# A nanobody against a GntR-family regulator

The nanobody was modelled over a surface of helices, strands and adjoining loops on a GntR-family transcriptional regulator from Chthoniobacter flavus. All structures and binding changes described here came from computation, not from the bench.

Target: MLPFPLQIQPGLPISEQVVYAVKKAVISGLLKPGSRFPSVRAVSQELRIHPNTAHKAIGVLIDEGLLEVHPGIGTVVGQLPSAPSAKELKLFAGQVERLVVEAKNRRLRLDELQAMIERQWNRLTTR

Starting nanobody: QVQLVETGGGLVQPGGSLRLSCAASGFTFSEAIIGWARQVPGKGLEWVSYISASGRIRYQDSVKGRFTISRDNAKSTVYLQMNSLKPEDTAVYYCATIYYDEELGDYRASWGQGTQVTVSS

Co-folded model of the target and the binder:
Amino acid sequence: MLPFPLQIQPGLPISEQVVYAVKKAVISGLLKPGSRFPSVRAVSQELRIHPNTAHKAIGVLIDEGLLEVHPGIGTVVGQLPSAPSAKELKLFAGQVERLVVEAKNRRLRLDELQAMIERQWNRLTTR
Amino acid sequence: QVQLVETGGGLVQPGGSLRLSCAASGFTFSEAIIGWARQVPGKGLEWVSYISASGRIRYQDSVKGRFTISRDNAKSTVYLQMNSLKPEDTAVYYCATIYYDEELGDYRASWGQGTQVTVSS
């Protein structure tokens, strides 16, 4: 059983939505490091998604270190990385640039954008 | 059925180097996450480094810049080049793999028998 709700949105890649939802649950504290995570089959059944889609999503989470597989125990939530790599920071900077371009096209002021970012940051913090 | 056989351990002086090898069989090597874990005396088992099927490489912070992981898919072999070895690197080193088992419907982890690395004067 997933310890958090997840609504699959049509028209978006399902495996990416699952990955994002798990990442969000970890940063918000709904999924704690060291806790058990459901099998690929259980995720597929609960979300009513194809097993290959669940497999892909779980594989990405393992590859990134958010999930760990332990012999005799199964899959558990891993520890968050201590710091992002230089490559990860470069990719993130590109995402920030795209956000700023879109905000300026819609004529948002910097303070409005900052307030929106701060609100999301506070909402996704474990409080 | 999954077999992982480590070689290359031994006794080495601080500052020395060793190269570990792991021959793998019984699974689809190119689709697996493969790497190295170690059992340090008086501590639990800890990961050291691994390579995903996509080629993403991770290192534990304490070994970054000193250890280099690589693999040869044609030989189903993963390597760990360990340079600038320190006494705290003394451990049993295990080759480890994580792979998807379709019959189980989940990922599994398997480890080899281990090879001793001792860093001492």

Residues are numbered sequentially along each chain, not by an antibody scheme. Every mutation was in the binder, and each trial was compared with the working design, the best up to that point.

## The target's strand and acidic patch

Trial 1 changed Ile98 to Val in CDR3, and the modelled variant was seemingly a stronger binder. The starting nanobody had no reliable placement, whereas Val98 rested against target Val69, a natural pairing of small hydrophobic groups. This became the working design.

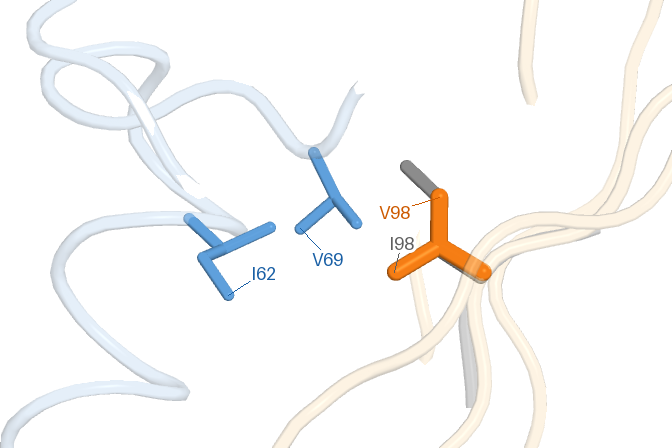
Ile98 to Val near target Ile62 and Val69, with the old side chain gray, the new one orange and target residues blue. These views use one predicted model apiece and draw its polar contacts as dashes; only those that persist from model to model count as bonds in the text.

In trial 2, Ser54 to Thr with Arg58 to Trp, both in CDR2, seemed inconsequential for predicted binding. Threonine preserved the hydrogen bond to target Asp63, as its hydroxyl allows. Arg58 had only grazed target Asp63 and Glu64, and tryptophan found no lasting partner. Neither mutation was kept.

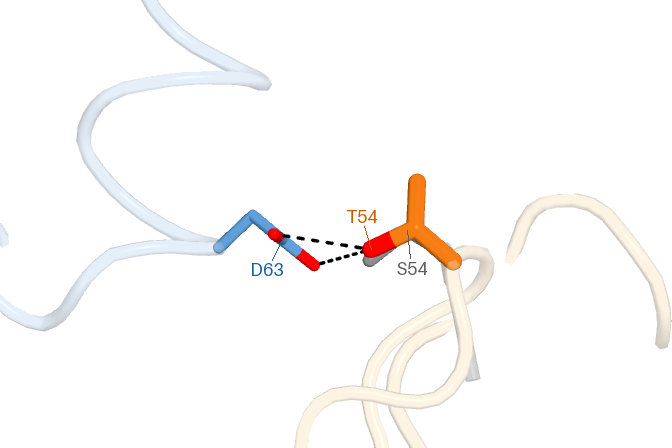
Ser54 to Thr beside target Asp63.

## CDR3 across the helices and strand

Given Arg56 to Tyr in CDR2 and Tyr100 to Ala in CDR3, the binder of trial 3 was expected to bind far worse. Arg56 had formed a salt bridge with target Glu88, and Tyr100 had lain against target Val40 and His55. With both charge and ring gone, the nanobody could not be placed reliably, and the pair was dropped.

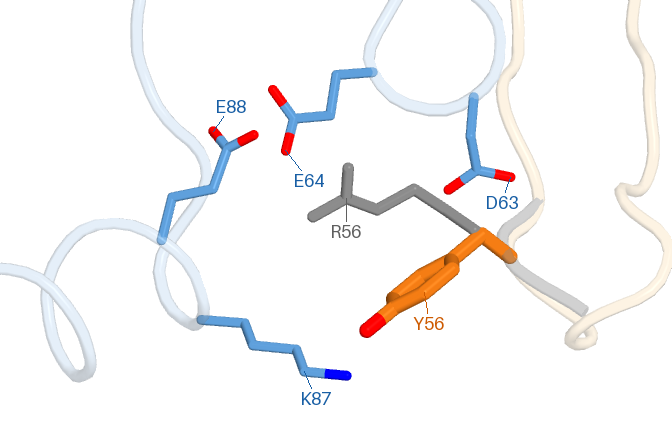
Arg56 to Tyr, overlaid on the earlier pose, near target Asp63, Glu64 and Glu88.

Trial 4's Tyr107 to Val variant, in CDR3, was modelled as a much weaker binder and was discarded. The tyrosine had nestled among target Val40, His55, Ile58, Gly59, Ile62 and Val69, hydrogen bonding to His55. Valine, short and wholly nonpolar, probably could not span that site, and no dependable pose remained.

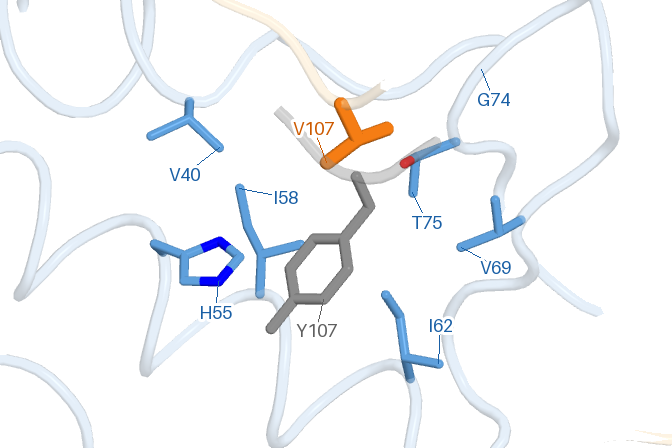
Tyr107 to Val among target Val40, His55, Ile58 and Ile62.

In trial 5, Tyr100 to Leu with Ala109 to Thr appeared highly unfavorable to predicted binding. These CDR3 mutations disturbed separate patches: Tyr100 had covered target Val40 and His55, and Ala109 target Val69 and Pro71. The pose became uncertain, either mutation could have been responsible, and neither was retained.

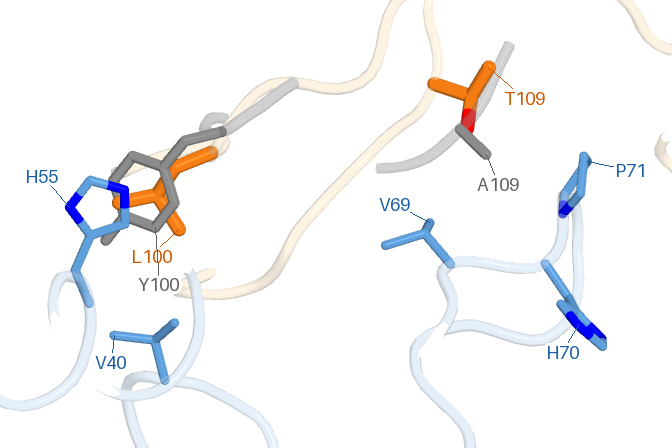
Tyr100 to Leu and Ala109 to Thr with target Val40, His55, Val69 and Pro71.

With Arg108 to Lys and Ala109 to Ser, trial 6 was predicted to bind worse. Lys108 lost arginine's faint contact with target Val69, and Ser109 kept target Pro71 but left Val69. Binder Asp106 also lost its hydrogen bond to target Val40, and Tyr107 its contact with target Gly59. A hydroxyl may have suited this nonpolar patch poorly, and the working design stood.

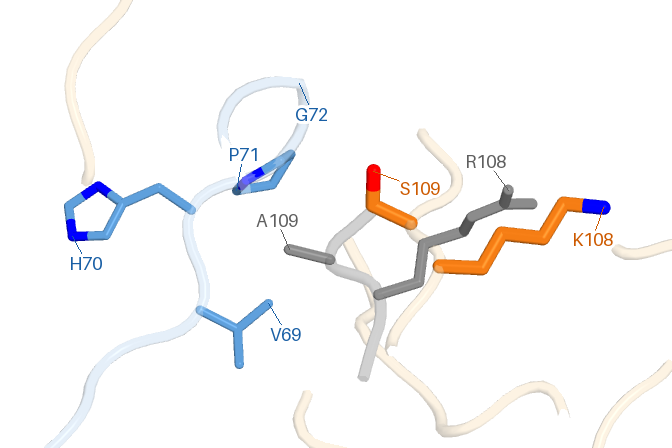
Arg108 to Lys and Ala109 to Ser near target Val69, His70 and Pro71.

Trial 7 combined Glu102 to Arg with Ala109 to Ile in CDR3, giving what was modelled as a much stronger binder. Arg102 brushed target Arg41 and Asn52, where glutamate had brushed only Arg41. Ile109 met target Val69 and Pro71 as alanine had, plausibly burying more nonpolar surface. Binder Tyr107 left Val69 and gained a hydrogen bond to the target's Gly59 backbone. Both mutations entered the working design, their contributions unseparated.

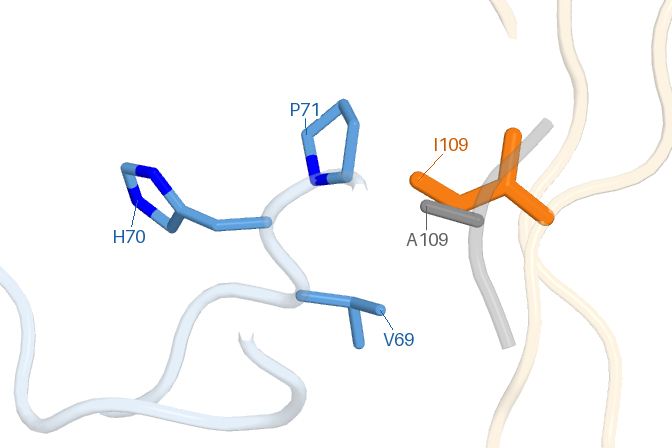
Ala109 to Ile beside target Val69, His70 and Pro71.

## The helical face and the loop near Arg41

In trial 8, Arg56 to Lys with Tyr100 to Arg looked very unfavorable to computed binding. Arg56 had engaged target Glu64 and Glu88, and Tyr100 target Val40 and His55, but the variant had no trustworthy placement. Since lysine preserved the charge, losing the ring was the likelier cause, though unproven. The pair was rejected.

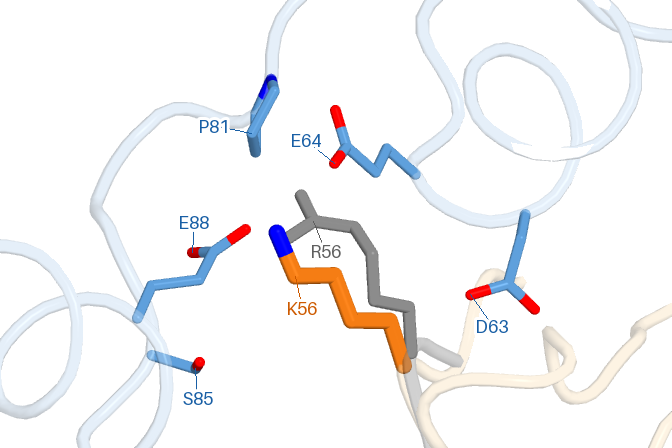
Arg56 to Lys, overlaid on the earlier pose, near target Asp63, Glu64 and Glu88.

Given Ala53 to Tyr in CDR2 and Tyr107 to Ile, trial 9 was expected to bind far worse. Position 53 kept its backbone hydrogen bond to target Asp63. Ile107 still reached target Val40, His55 and Ile58, but lost Gly59, Ile62 and the tyrosine's hydrogen bonds, while binder Arg56 no longer leaned on target Glu64. Neither mutation advanced.

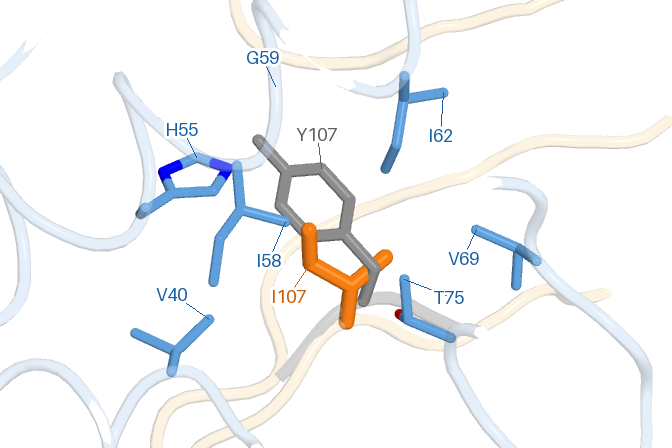
Tyr107 to Ile among target Val40, His55, Ile58 and Ile62.

Trial 10's variant, Arg102 to Lys with Leu104 to Pro in CDR3, was seemingly no different as a modelled binder. Lys102 stayed loosely near target Arg41 but left Asn52. Proline, which has no amide hydrogen, lost position 104's backbone hydrogen bond to Arg41, suggesting that this bond was dispensable. The working design was unchanged.

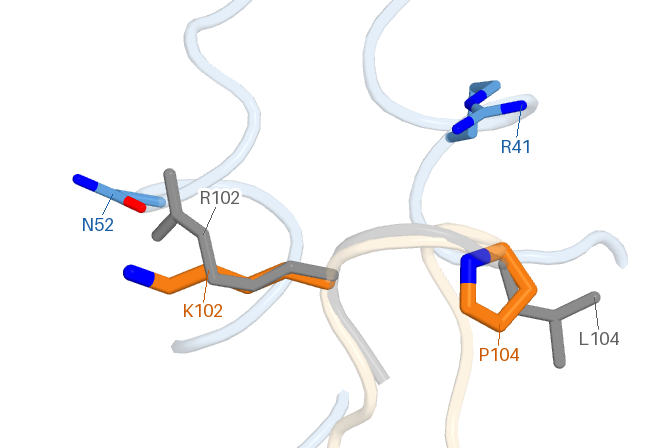
Arg102 to Lys and Leu104 to Pro near target Arg41 and Asn52.

In trial 11, Ile33 to Thr in CDR1 with Tyr107 to Gly seemed severely unfavorable to predicted binding. Both original residues had touched target Ile62, and glycine left nothing to fill the tyrosine's site. No credible pose emerged and the pair was dropped, leaving the effect of Thr33 alone unknown.

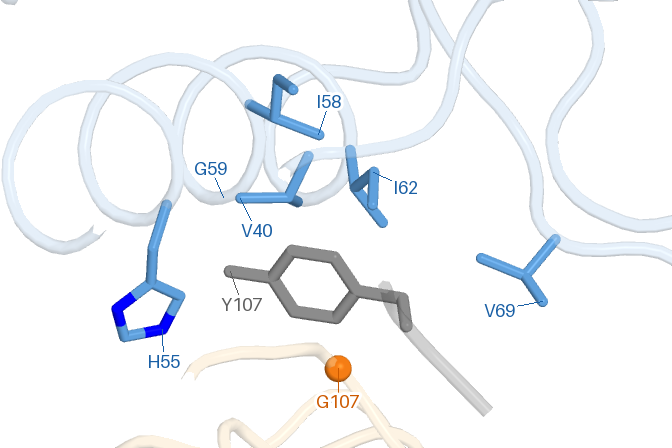
Tyr107 to Gly, overlaid on the earlier pose, among target Val40, His55, Ile58 and Ile62.

With Tyr107 to Leu alone, trial 12 was predicted to bind far worse and was set aside. Leucine retained only target Val40. Binder Arg102 gained a backbone hydrogen bond to target Arg41, but Ala53 and Ser54 lost theirs to target Asp63. Hydrophobicity alone was apparently insufficient here, and the tyrosine may also have held CDR2 in position.

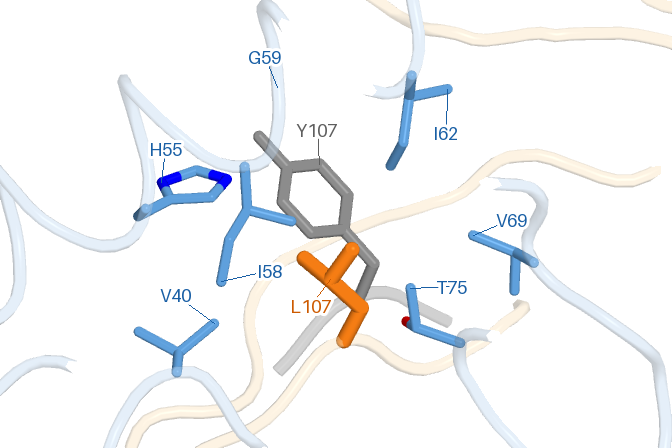
Tyr107 to Leu among target Val40, His55, Ile58 and Ile62.

## CDR1, CDR2 and the interface rim

Trial 13's Ile34 to Val variant, in CDR1, was modelled as an equivalent binder. Neither side chain had a persistent target contact, so removing a methyl group presumably mattered little. It was not adopted.

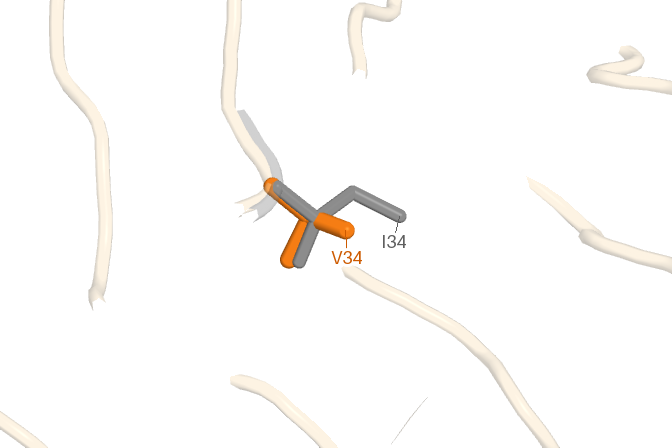
Ile34 to Val, with no target residue near enough to draw.

In trial 14, Arg58 to Lys with Leu104 to Ala appeared favorable to predicted binding. Lys58 preserved the salt bridge that arginine had by then formed with target Glu68, and also lay snugly against that residue. Ala104 kept the backbone hydrogen bond to target Arg41. The closer fit at Glu68 may have helped, but neither mutation was tested alone. Both joined the working design.

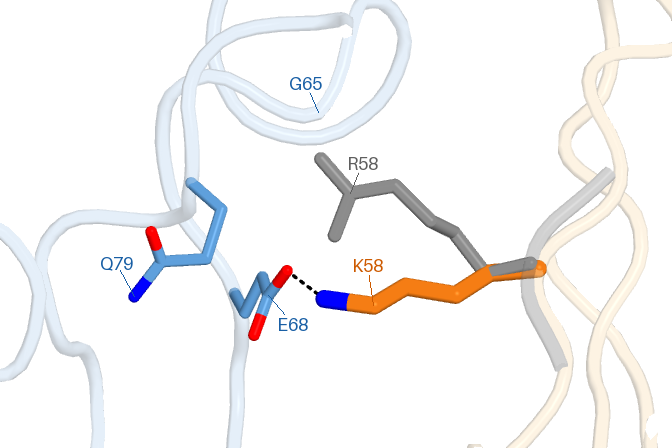
Arg58 to Lys near target Gly65, Glu68 and Gln79.

Given Ser52 to Arg and Arg56 to Ser in CDR2, trial 15 was expected to bind no differently. Arg52 touched target Asp63 without serine's hydrogen bonds, and Ser56 gave up arginine's bonds to the target's Asp63 and Glu64 backbone. Binder Ile33 and Ile109 lost contact with target Ile62 and His70, respectively. The contacts did not explain why these losses cost so little. The pair was not kept.

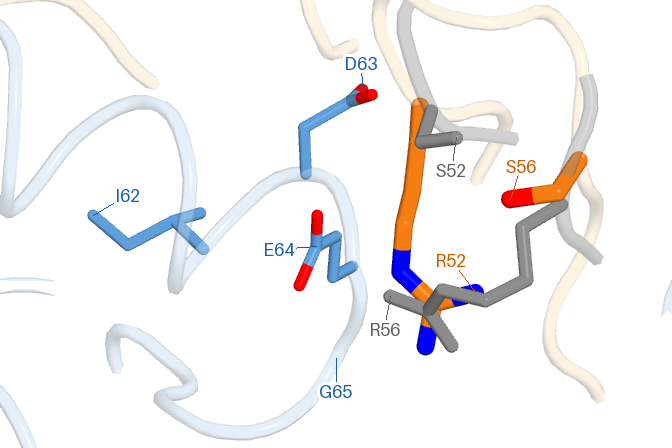
Ser52 to Arg and Arg56 to Ser near target Ile62, Asp63 and Glu64.

Trial 16 paired Ile34 to Val with Glu103 to Ser in CDR3, and the modelled binder seemed about as strong. Position 34 again had no stable contact, while position 103 bonded to target Arg41 through its backbone, which serine could equally supply. The working design stayed.

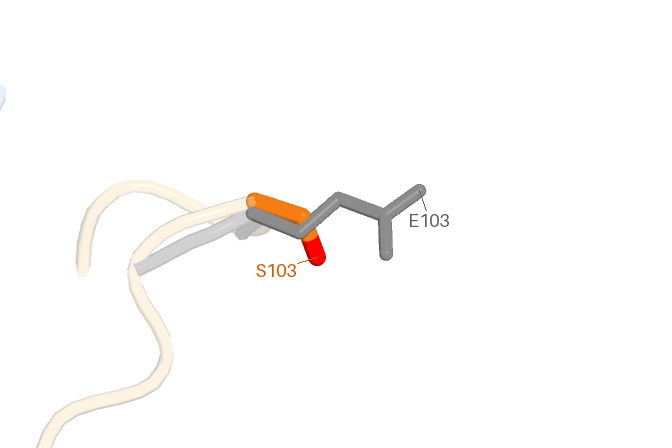
Glu103 to Ser, with no target residue near enough to draw.

In trial 17, Tyr50 to Phe with Arg56 to Leu, both in CDR2, seemed immaterial to predicted binding. Phe50 sat more firmly against target Glu68, while Leu56 lost arginine's hydrogen bonds and merely skimmed target Asp63, Glu64 and Gly65. Binder Lys58 gained a hydrogen bond to the Gly65 backbone, and Ser52 lost one to Asp63. These changes may have offset one another, and neither mutation was adopted.

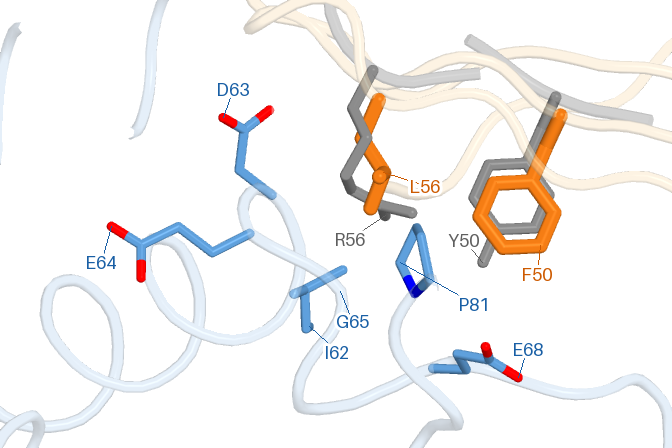
Tyr50 to Phe and Arg56 to Leu near target Asp63, Glu64, Gly65 and Glu68.

## The whole interface

The best design came from trial 14 and carried Arg58 to Lys, Ile98 to Val, Glu102 to Arg, Leu104 to Ala and Ala109 to Ile. It was predicted to bind far better than the start, with moderate confidence in its interface.

Final nanobody: QVQLVETGGGLVQPGGSLRLSCAASGFTFSEAIIGWARQVPGKGLEWVSYISASGRIKYQDSVKGRFTISRDNAKSTVYLQMNSLKPEDTAVYYCATVYYDREAGDYRISWGQGTQVTVSS

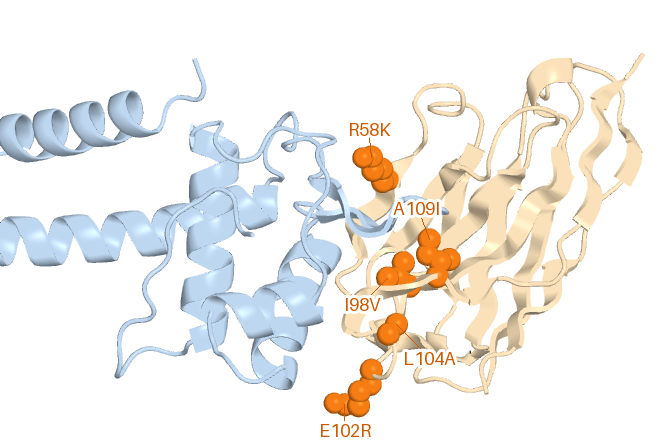
The final complex, with the target pale blue, the binder pale orange and the mutated side chains as orange spheres.

Above all, the predictions favored tyrosine at binder position 107, its ring among target Val40, His55, Ile58, Gly59 and Ile62, with hydrogen bonding to His55. Aliphatic replacements and glycine were best avoided there. Tyr100 also seemed worth preserving, although it was never mutated alone.

Along target Val69 to Pro71, the favored binder side chains were nonpolar: Val98 and Ile109, supported by framework Leu45 and Trp111. Variants with a hydroxyl at 109 fared poorly, though always alongside another mutation.

At the polar rim, the favored design set Lys58 against target Glu68, Ser52 and Ser54 against Asp63, and Arg102 against Asn52, while binder residues 103 to 105 met target Arg41 through their backbone. Positions 52, 54, 56 and 102 to 104 tolerated substitutions, so the predictions favored varying this rim while keeping the tyrosines and the nonpolar contacts intact.